User: The target is a bacterial nucleotidyltransferase, and the binder is a 92-residue minibinder. How does the starting design sit on it?

Target: MIKYGKFRDLLKLVEEQHHRLQALAKQADTELWVLQAVKESAVQRFETCWDCLWKVLKRYLNEELNLPEVPNAPNPILRLAGGALILPSSVGQWLKYALTRIDTSHDYSGEKADIALAILDDFVKDAVALYEKMTQERWQSDL

Starting design: SSSRRSRLLLLQAFKIIDIFEKMPQDVADKLMDLLFEAIDRGPSPSSLSAFLEAAPKIVDDKELVEQLAEAIREFLRELAEVDEEERRRRRQ

A model of the two together, with the target as the first chain:
């Protein structure tokens, strides 16, 4: 039985920080250090969630879809999932998330984070849709 | 410095990925692997220029080949600007 609890909890953390970042960006008097701290947290939460997501997806392909010889790396897993028609968006979009994860390691500054933050809305929507596909449950946002 | 270079890499790679998505899946998969290899090893004029040589051999759509060439030339131009700025700072 695939355990989705860790993936769900990590995705909720990404969703929360994305929402908080959007709210702070609209406030004209937000202090720079606060904004930078929230950006860095959002990037870290994205990275942790992504790492969990592709590993859960690997288990889903193997255990629920009974696919033989499932790869142990994000890119070939994403291509396999795309071919199995379980991704809610294009394989190319998911590969952008994978590339973003590779690029964000070791630097959590707001400037390096900007691209990761730009794709975060799409990532949350896609990850939620994938969670619902794999679990057959409705996403219940805590926002 | 390295954060700026990393941001440039990601933005240009996204544009290239969008072009690959207009291609047949088997072609897109091959080109995607080459792109990730180039980025993983650190993009350079030689590694990115290899796309300009490889794409016409696998892609039949001349408009897509030209779009890819334009995106790679833009990537090379931006990379050269960042490298030139770093050289100027070292001379100061």
């Amino acid at each position: 039985m695939i355990k989705y609890g860790k993936f769900r909890d990590l995705l909720k953390l990404v969703e929360e920080q994305h929402h908080r970042l959007q709210a702070l960006a609209k406030q004209a008097d937000t202090e720079l250090w606060v904004l930078q701290a929230v950006k860095e947290s959002a990037v870290q939460r994205f990275e942790t969630c992504w790492d969990c997501l592709w590993k859960v997806l690997k288990r889903y392909l193997n255990e629920e879809l009974n696919l033989p010889e499932v790869p142990n790396a994000p890119n070939p897993i994403l291509r396999l999932a795309g071919g199995a028609l379980i991704l809610p968006s294009s394989v190319g979009q998911w590969l952008k998330y994978a590339l973003t994860r590779i690029d964000t390691s070791h630097d959590y500054s707001g400037e390096k984070a900007d691209i990761a933050l730009a794709i975060l809305d799409d990532f949350v929507k896609d990850a939620v849709a994938l969670y619902e596909k794999m679990t057959q449950e409705r996403w219940q946002s805590d926002l | 410095s390295s954060s700026r270079r990393s941001r440039l890499l990601l933005l240009q790679a996204f544009k290239i990925i969008d072009i690959f998505e207009k291609m047949p899946q088997d072609v897109a998969d091959k080109l995607m692997d080459l792109l990730f290899e180039a980025i993983d090893r650190g993009p350079s004029p030689s590694s990115l220029s290899a796309f300009l040589e490889a794409a016409p051999k696998i892609v039949d759509d001349k408009e897509l080949v030209e779009q890819l060439a334009e995106a790679i030339r833009e990537f090379l131009r931006e990379l050269a600007e960042v490298d030139e700025e770093e050289r100027r700072r070292r001379r100061q």

Reply: All structures and binding effects here are computed, with none measured. The binder lays two helices across a mostly helical surface. On helix 1, R7, L10, L11 and F14 gather around the target's I115, while D18 forms a salt bridge with the target's K96. On helix 2, M32, F36 and I39 cover the target's L95 and L99, and D33 pairs with its R79. Each step is compared with the baseline, the best design so far.

User: The first swap is F14Y. The binder's F14 rests against the target's K96, L99, I115 and I119. What happens?

Reply: Predicted affinity falls, so the baseline stays. Tyrosine gains a hydrogen bond to the target's T100 but leaves L99 and I115, and the binder's E21 loses its hydrogen bond to the target's S90. Accommodating the hydroxyl probably costs more in hydrophobic packing than it returns.

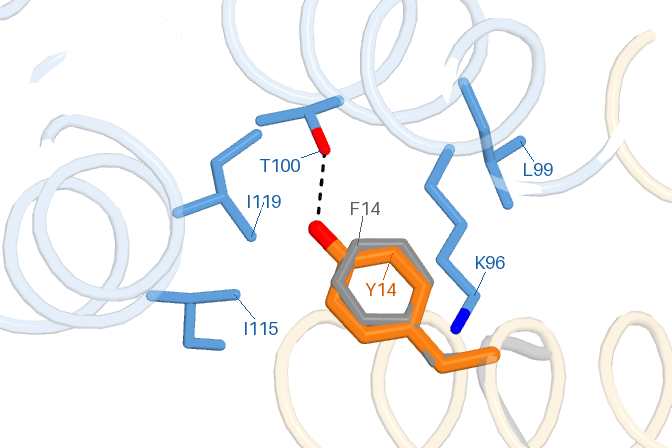
F14Y is shown by K96, L99, T100, I115 and I119, with the old side chain gray, the new one orange and target residues blue. Dashes in these pictures mark polar contacts in a single prediction; the discussion ignores those that don't recur across predictions.

User: What about S6E+A54L? S6 grazes the target's D103, and A54, on helix 3, has no lasting target contact.

Reply: Predicted affinity rises, and this becomes the baseline. E6 still only brushes D103, and L54 makes no stable contact. The binder's D29 gains a backbone hydrogen bond with the target's R79, but the contacts do not reveal which swap helps.

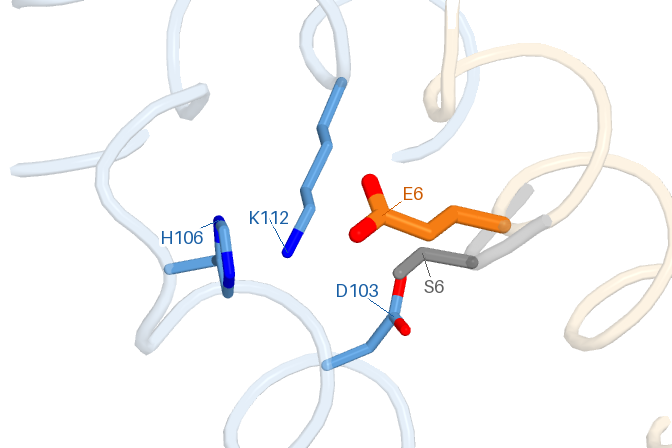
S6E is shown with the target's D103, H106 and K112.

User: Next is R41A, on helix 2, where the arginine has no regular contact with the target.

Reply: Predicted affinity falls sharply, and the swap is dropped. Alanine makes no contact either, while the binder's L10 loses touch with the target's T100. That hardly explains so large an effect; R41 may support the binder's own fold.

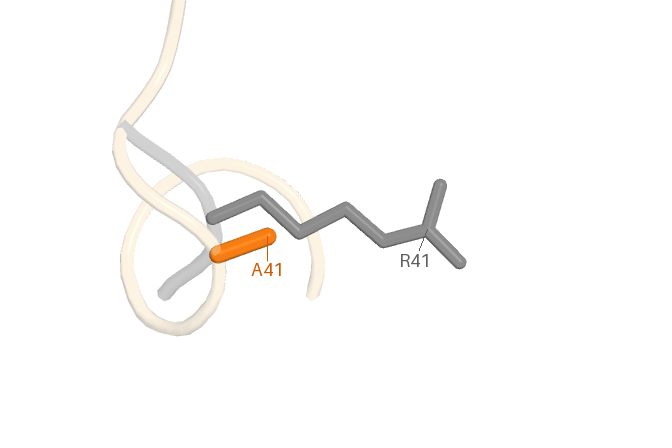
R41A is shown, with no target residue near enough to draw.

User: How does M32N fare? The methionine lies against the target's L95.

Reply: It brings a rise in predicted affinity and joins the baseline. Asparagine keeps the L95 contact, so a shorter, polar side chain appears to fit here, though the contacts leave the gain unexplained. The binder's E21 again loses its hydrogen bond to the target's S90, suggesting that bond is dispensable.

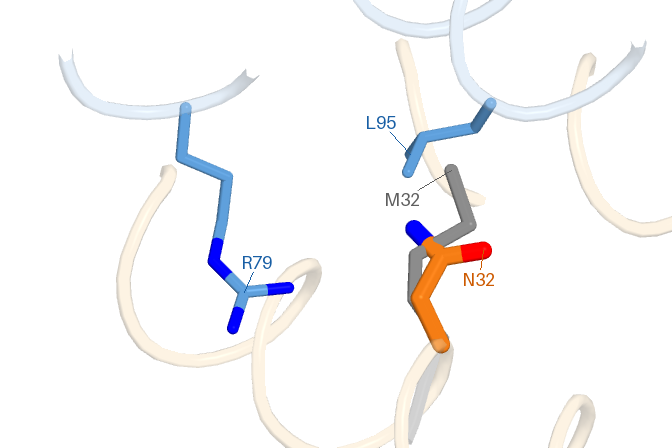
M32N is shown with the target's R79 and L95.

User: And Q25K+D40G, both on helix 2? Q25 skims the target's R79, and D40 leans on its I102.

Reply: There is a large fall in predicted affinity, so neither is kept. The binder shifts, leaving K25 lightly touching the target's G82, G83 and V91, and G40 without a stable contact. The binder's D29 loses its salt bridge to R79, and its F36 leaves I102. Glycine may loosen the helix, or lysine may be repelled by R79.

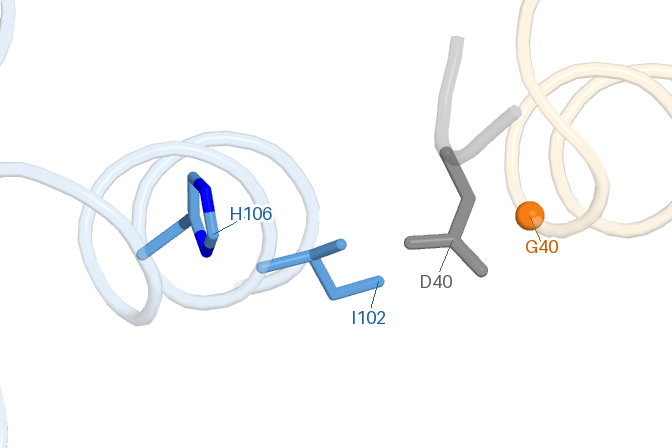
D40G is shown with the target's I102 and H106.

User: What does F14D do? In this baseline, F14 contacts the target's K96 and I119.

Reply: Predicted affinity falls steeply, and F14 stays. No reliable binding pose emerges. Aspartate might seem a partner for K96, but it removes the ring and puts a charge on a largely hydrophobic patch. Together with the tyrosine result, this suggests the site prefers a nonpolar side chain.

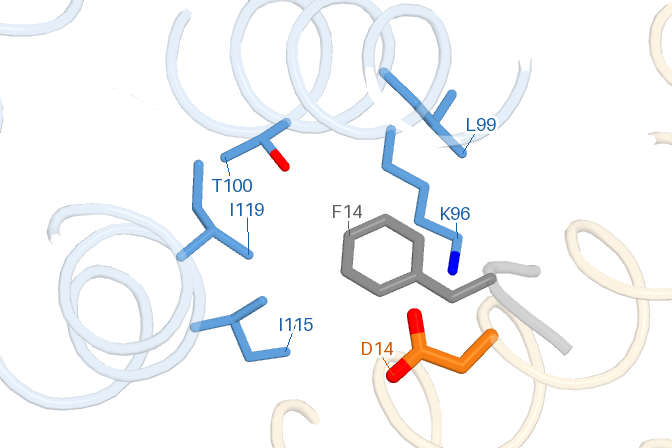
F14D is overlaid on the earlier pose, beside the target's K96, L99, T100, I115 and I119.

User: Now R7K+L9E. R7 rests on the target's I115, and L9 has no persistent target contact.

Reply: With this pair predicted affinity rises, making a new baseline. K7 keeps I115, adds the target's E111 and forms a salt bridge with its D114. The binder's S3 gains hydrogen bonds to the target backbone at E111 and K112. E9 sits near the target's like-charged D103, while the binder's E6 is no longer close to it. Better anchoring of the start of helix 1 plausibly explains the gain, though neither swap is tested alone.

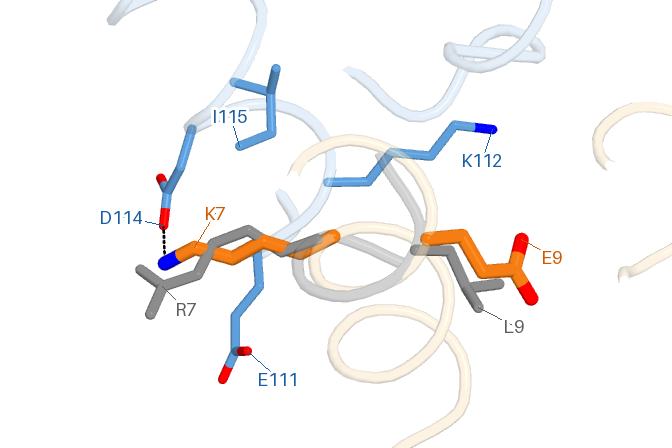
R7K+L9E is shown with the target's E111, K112, D114 and I115.

User: What comes of L11E+S49D? L11 touches the target's I115, while S49, on helix 3, has no steady partner on the target.

Reply: Predicted affinity falls a long way, and the baseline holds. E11 still lies on I115, D49 makes no lasting contact, and the binder's I17 picks up the target's L95. A carboxylate against isoleucine is the likely cost, since it sheds water without gaining a polar partner, but S49D may contribute.

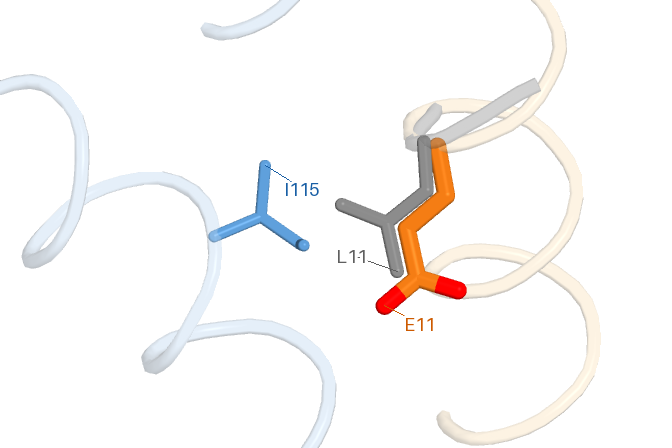
L11E is shown with the target's I115.

User: Take K7R+I17Y. K7 contacts the target's E111, D114 and I115, and I17 sits against its G92 and K96.

Reply: The pair is rejected, as predicted affinity falls heavily. The binder has no dependable pose. Earlier baselines accommodate arginine at position 7, so suspicion leans toward I17Y: glycine lets a helix approach closely, perhaps leaving too little room for tyrosine. Losing K7 could add to the cost.

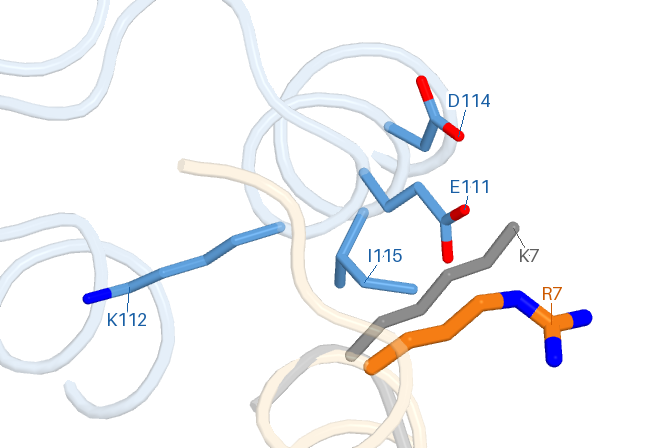
K7R is overlaid on the earlier pose, beside the target's E111, K112, D114 and I115.

User: And P43A+R91A? The binder's P43 is in a loop and its R91 on helix 4, neither in sustained contact with the target.

Reply: Predicted affinity falls markedly, so both are discarded. The placement becomes uncertain, which direct contacts cannot explain. Proline may help shape the turn after helix 2, but that is conjecture.

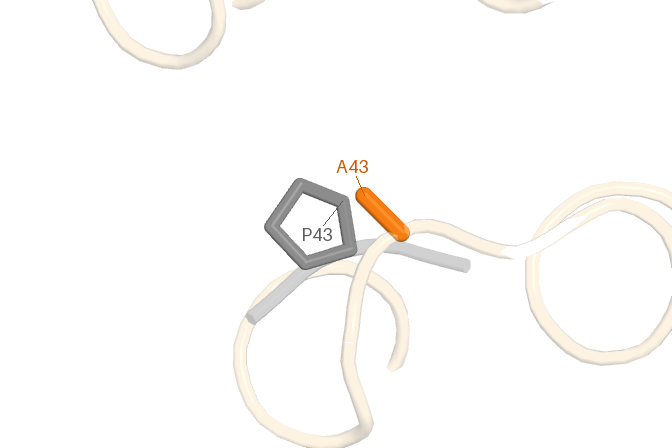
P43A is overlaid on the earlier pose, with no target residue within drawing range.

User: Next comes L34R+D40G, on helix 2. L34 has no stable target contact, and D40 now just grazes the target's I102.

Reply: A steep fall in predicted affinity leaves the baseline unchanged. The binder adopts a different pose, with the backbone of G40 hydrogen-bonded to the target's K133 and R34 making no steady contact. Both variants carrying D40G move and fare poorly, which implicates glycine without isolating it. L34R could also disturb the binder's internal packing.

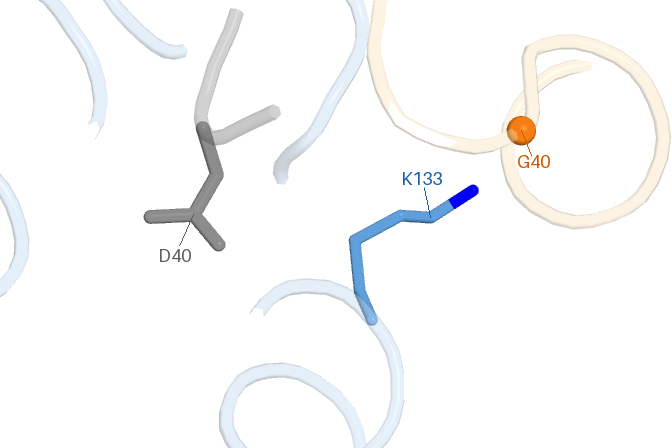
D40G is shown by the target's K133, with the old binder overlaid on the new pose.

User: What about V27P+E70A? V27 is on helix 2 and E70 on helix 4, and neither consistently touches the target.

Reply: Predicted affinity falls substantially, and neither carries forward. No trustworthy pose is found. Proline lacks the backbone NH needed for helical hydrogen bonding, so it may distort helix 2, although E70A cannot be cleared.

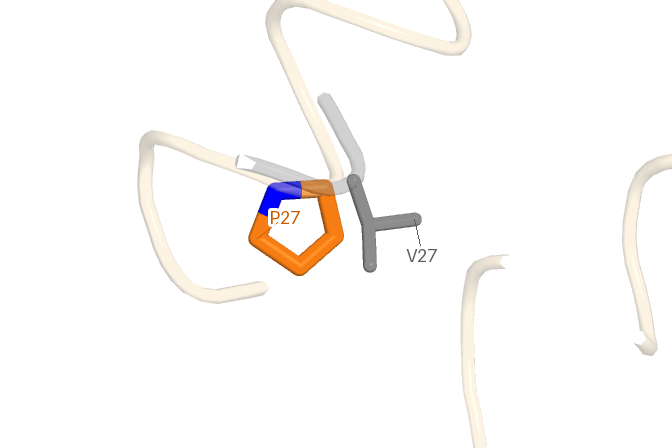
V27P is overlaid on the earlier pose, with no target residue close enough to appear.

User: How about L10F+F14W? L10 meets the target's L99, D103 and I115, and F14 its K96, L99, I115 and I119.

Reply: The baseline stands, because predicted affinity falls sharply. The complex has no well-defined arrangement. These positions lie one helical turn apart and share target partners, so enlarging both probably overcrowds the patch. Whether either would fit alone is unknown.

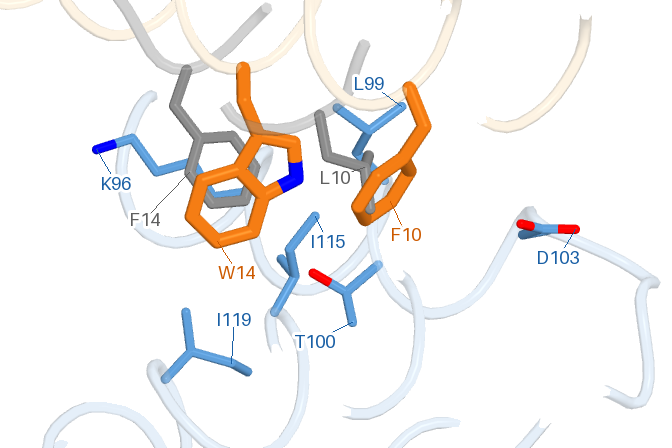
L10F+F14W is shown with the target's K96, L99, T100, D103, I115 and I119.

User: Then R4H+E21I. R4 lies against the target's E111, while E21 touches its S90 and hydrogen-bonds to its G92 backbone.

Reply: Here predicted affinity falls far, and the pair is set aside. No convincing pose remains. Isoleucine cannot accept that hydrogen bond, and mostly neutral histidine complements E111 less well than arginine. Either change could release one end of helix 1.

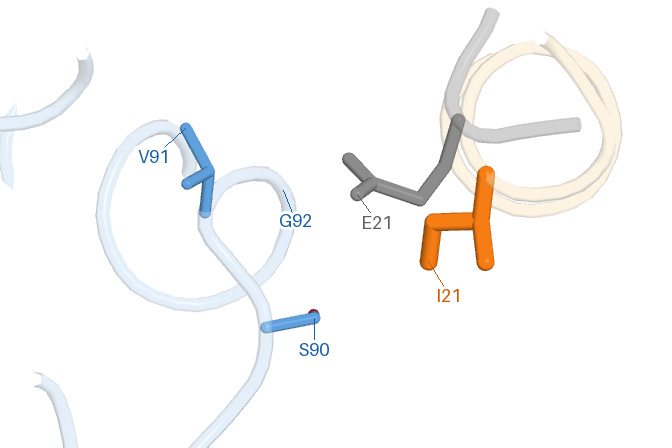
E21I is overlaid on the earlier pose, beside the target's S90, V91 and G92.

User: What happens with E6Q+I39T? E6 now forms a salt bridge with the target's K112, near its like-charged D107, and I39 rests on its L99.

Reply: The result is a large fall in predicted affinity, so E6 and I39 remain. The pose is unresolved. Glutamine would ease repulsion from D107 but forfeit the salt bridge, while threonine offers L99 less hydrophobic surface. Both are plausible causes.

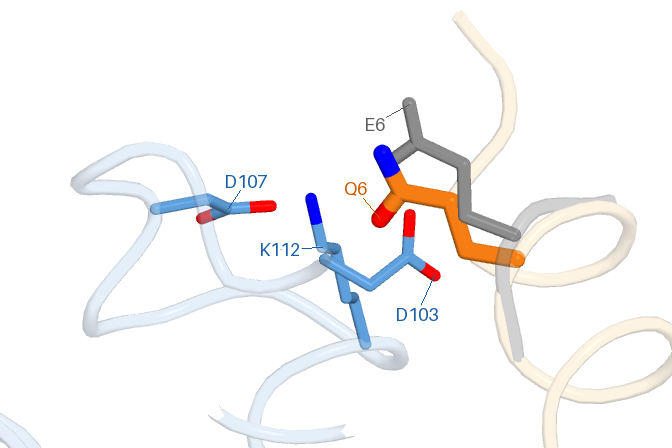
E6Q is overlaid on the earlier pose, beside the target's D103, D107 and K112.

User: And K57E? That lysine on helix 3 has no enduring contact with the target.

Reply: Predicted affinity falls steeply, and K57 is retained. The binder cannot be placed with confidence. Interface contacts offer no explanation, though reversing a charge might upset interactions among the binder's own helices.

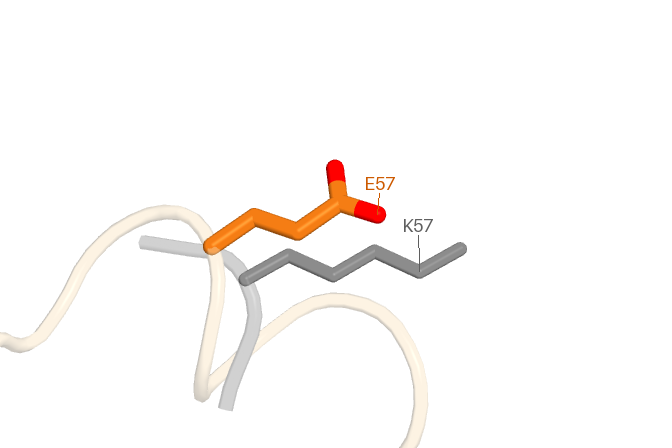
K57E is overlaid on the earlier pose, with no target residue nearby to draw.

User: Which design comes out best overall?

Reply: The one carrying S6E+R7K+L9E+M32N+A54L. Its predicted affinity is far above the starting design's, and its interface is modelled with confidence.

Final design: SSSRREKLELLQAFKIIDIFEKMPQDVADKLNDLLFEAIDRGPSPSSLSAFLELAPKIVDDKELVEQLAEAIREFLRELAEVDEEERRRRRQ

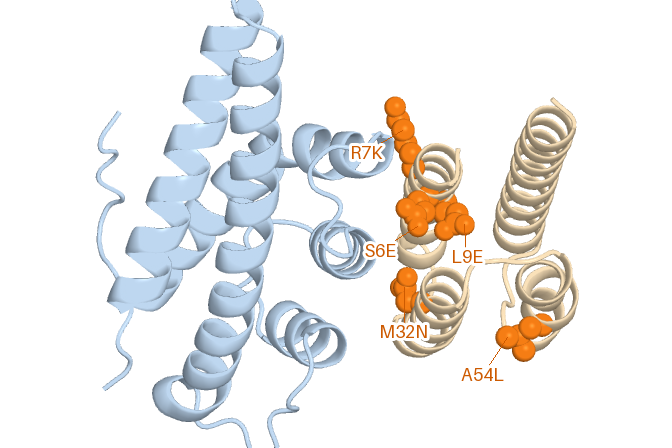
The final complex is shown with the target pale blue, the binder pale orange and side chains that differ from the start as orange spheres.

User: So what does this target want from a binder?

Reply: The predictions favor a hydrophobic center with closely fitting side chains. The binder's L10, L11, F14, F36 and I39 cover the patch around the target's L99 and I115, with phenylalanine preferred to tyrosine or aspartate at position 14. The binder's I17 lies against the target's G92, and its small, polar N32 suits the spot by the target's L95.

Around that center, the predictions favor complementary polar groups. The binder's K7 pairs with the target's D114, and its acidic E6, D18, D29 and D33 meet the target's K112, K96 and R79. The binder's S3 and E21 hydrogen-bond to the target backbone.

They argue against charges or extra bulk in the center, and against glycine or proline in helix 2, though much of that evidence comes from paired swaps. They also favor keeping the binder's R41 and K57, which matter to predicted affinity despite having no steady contact with the target.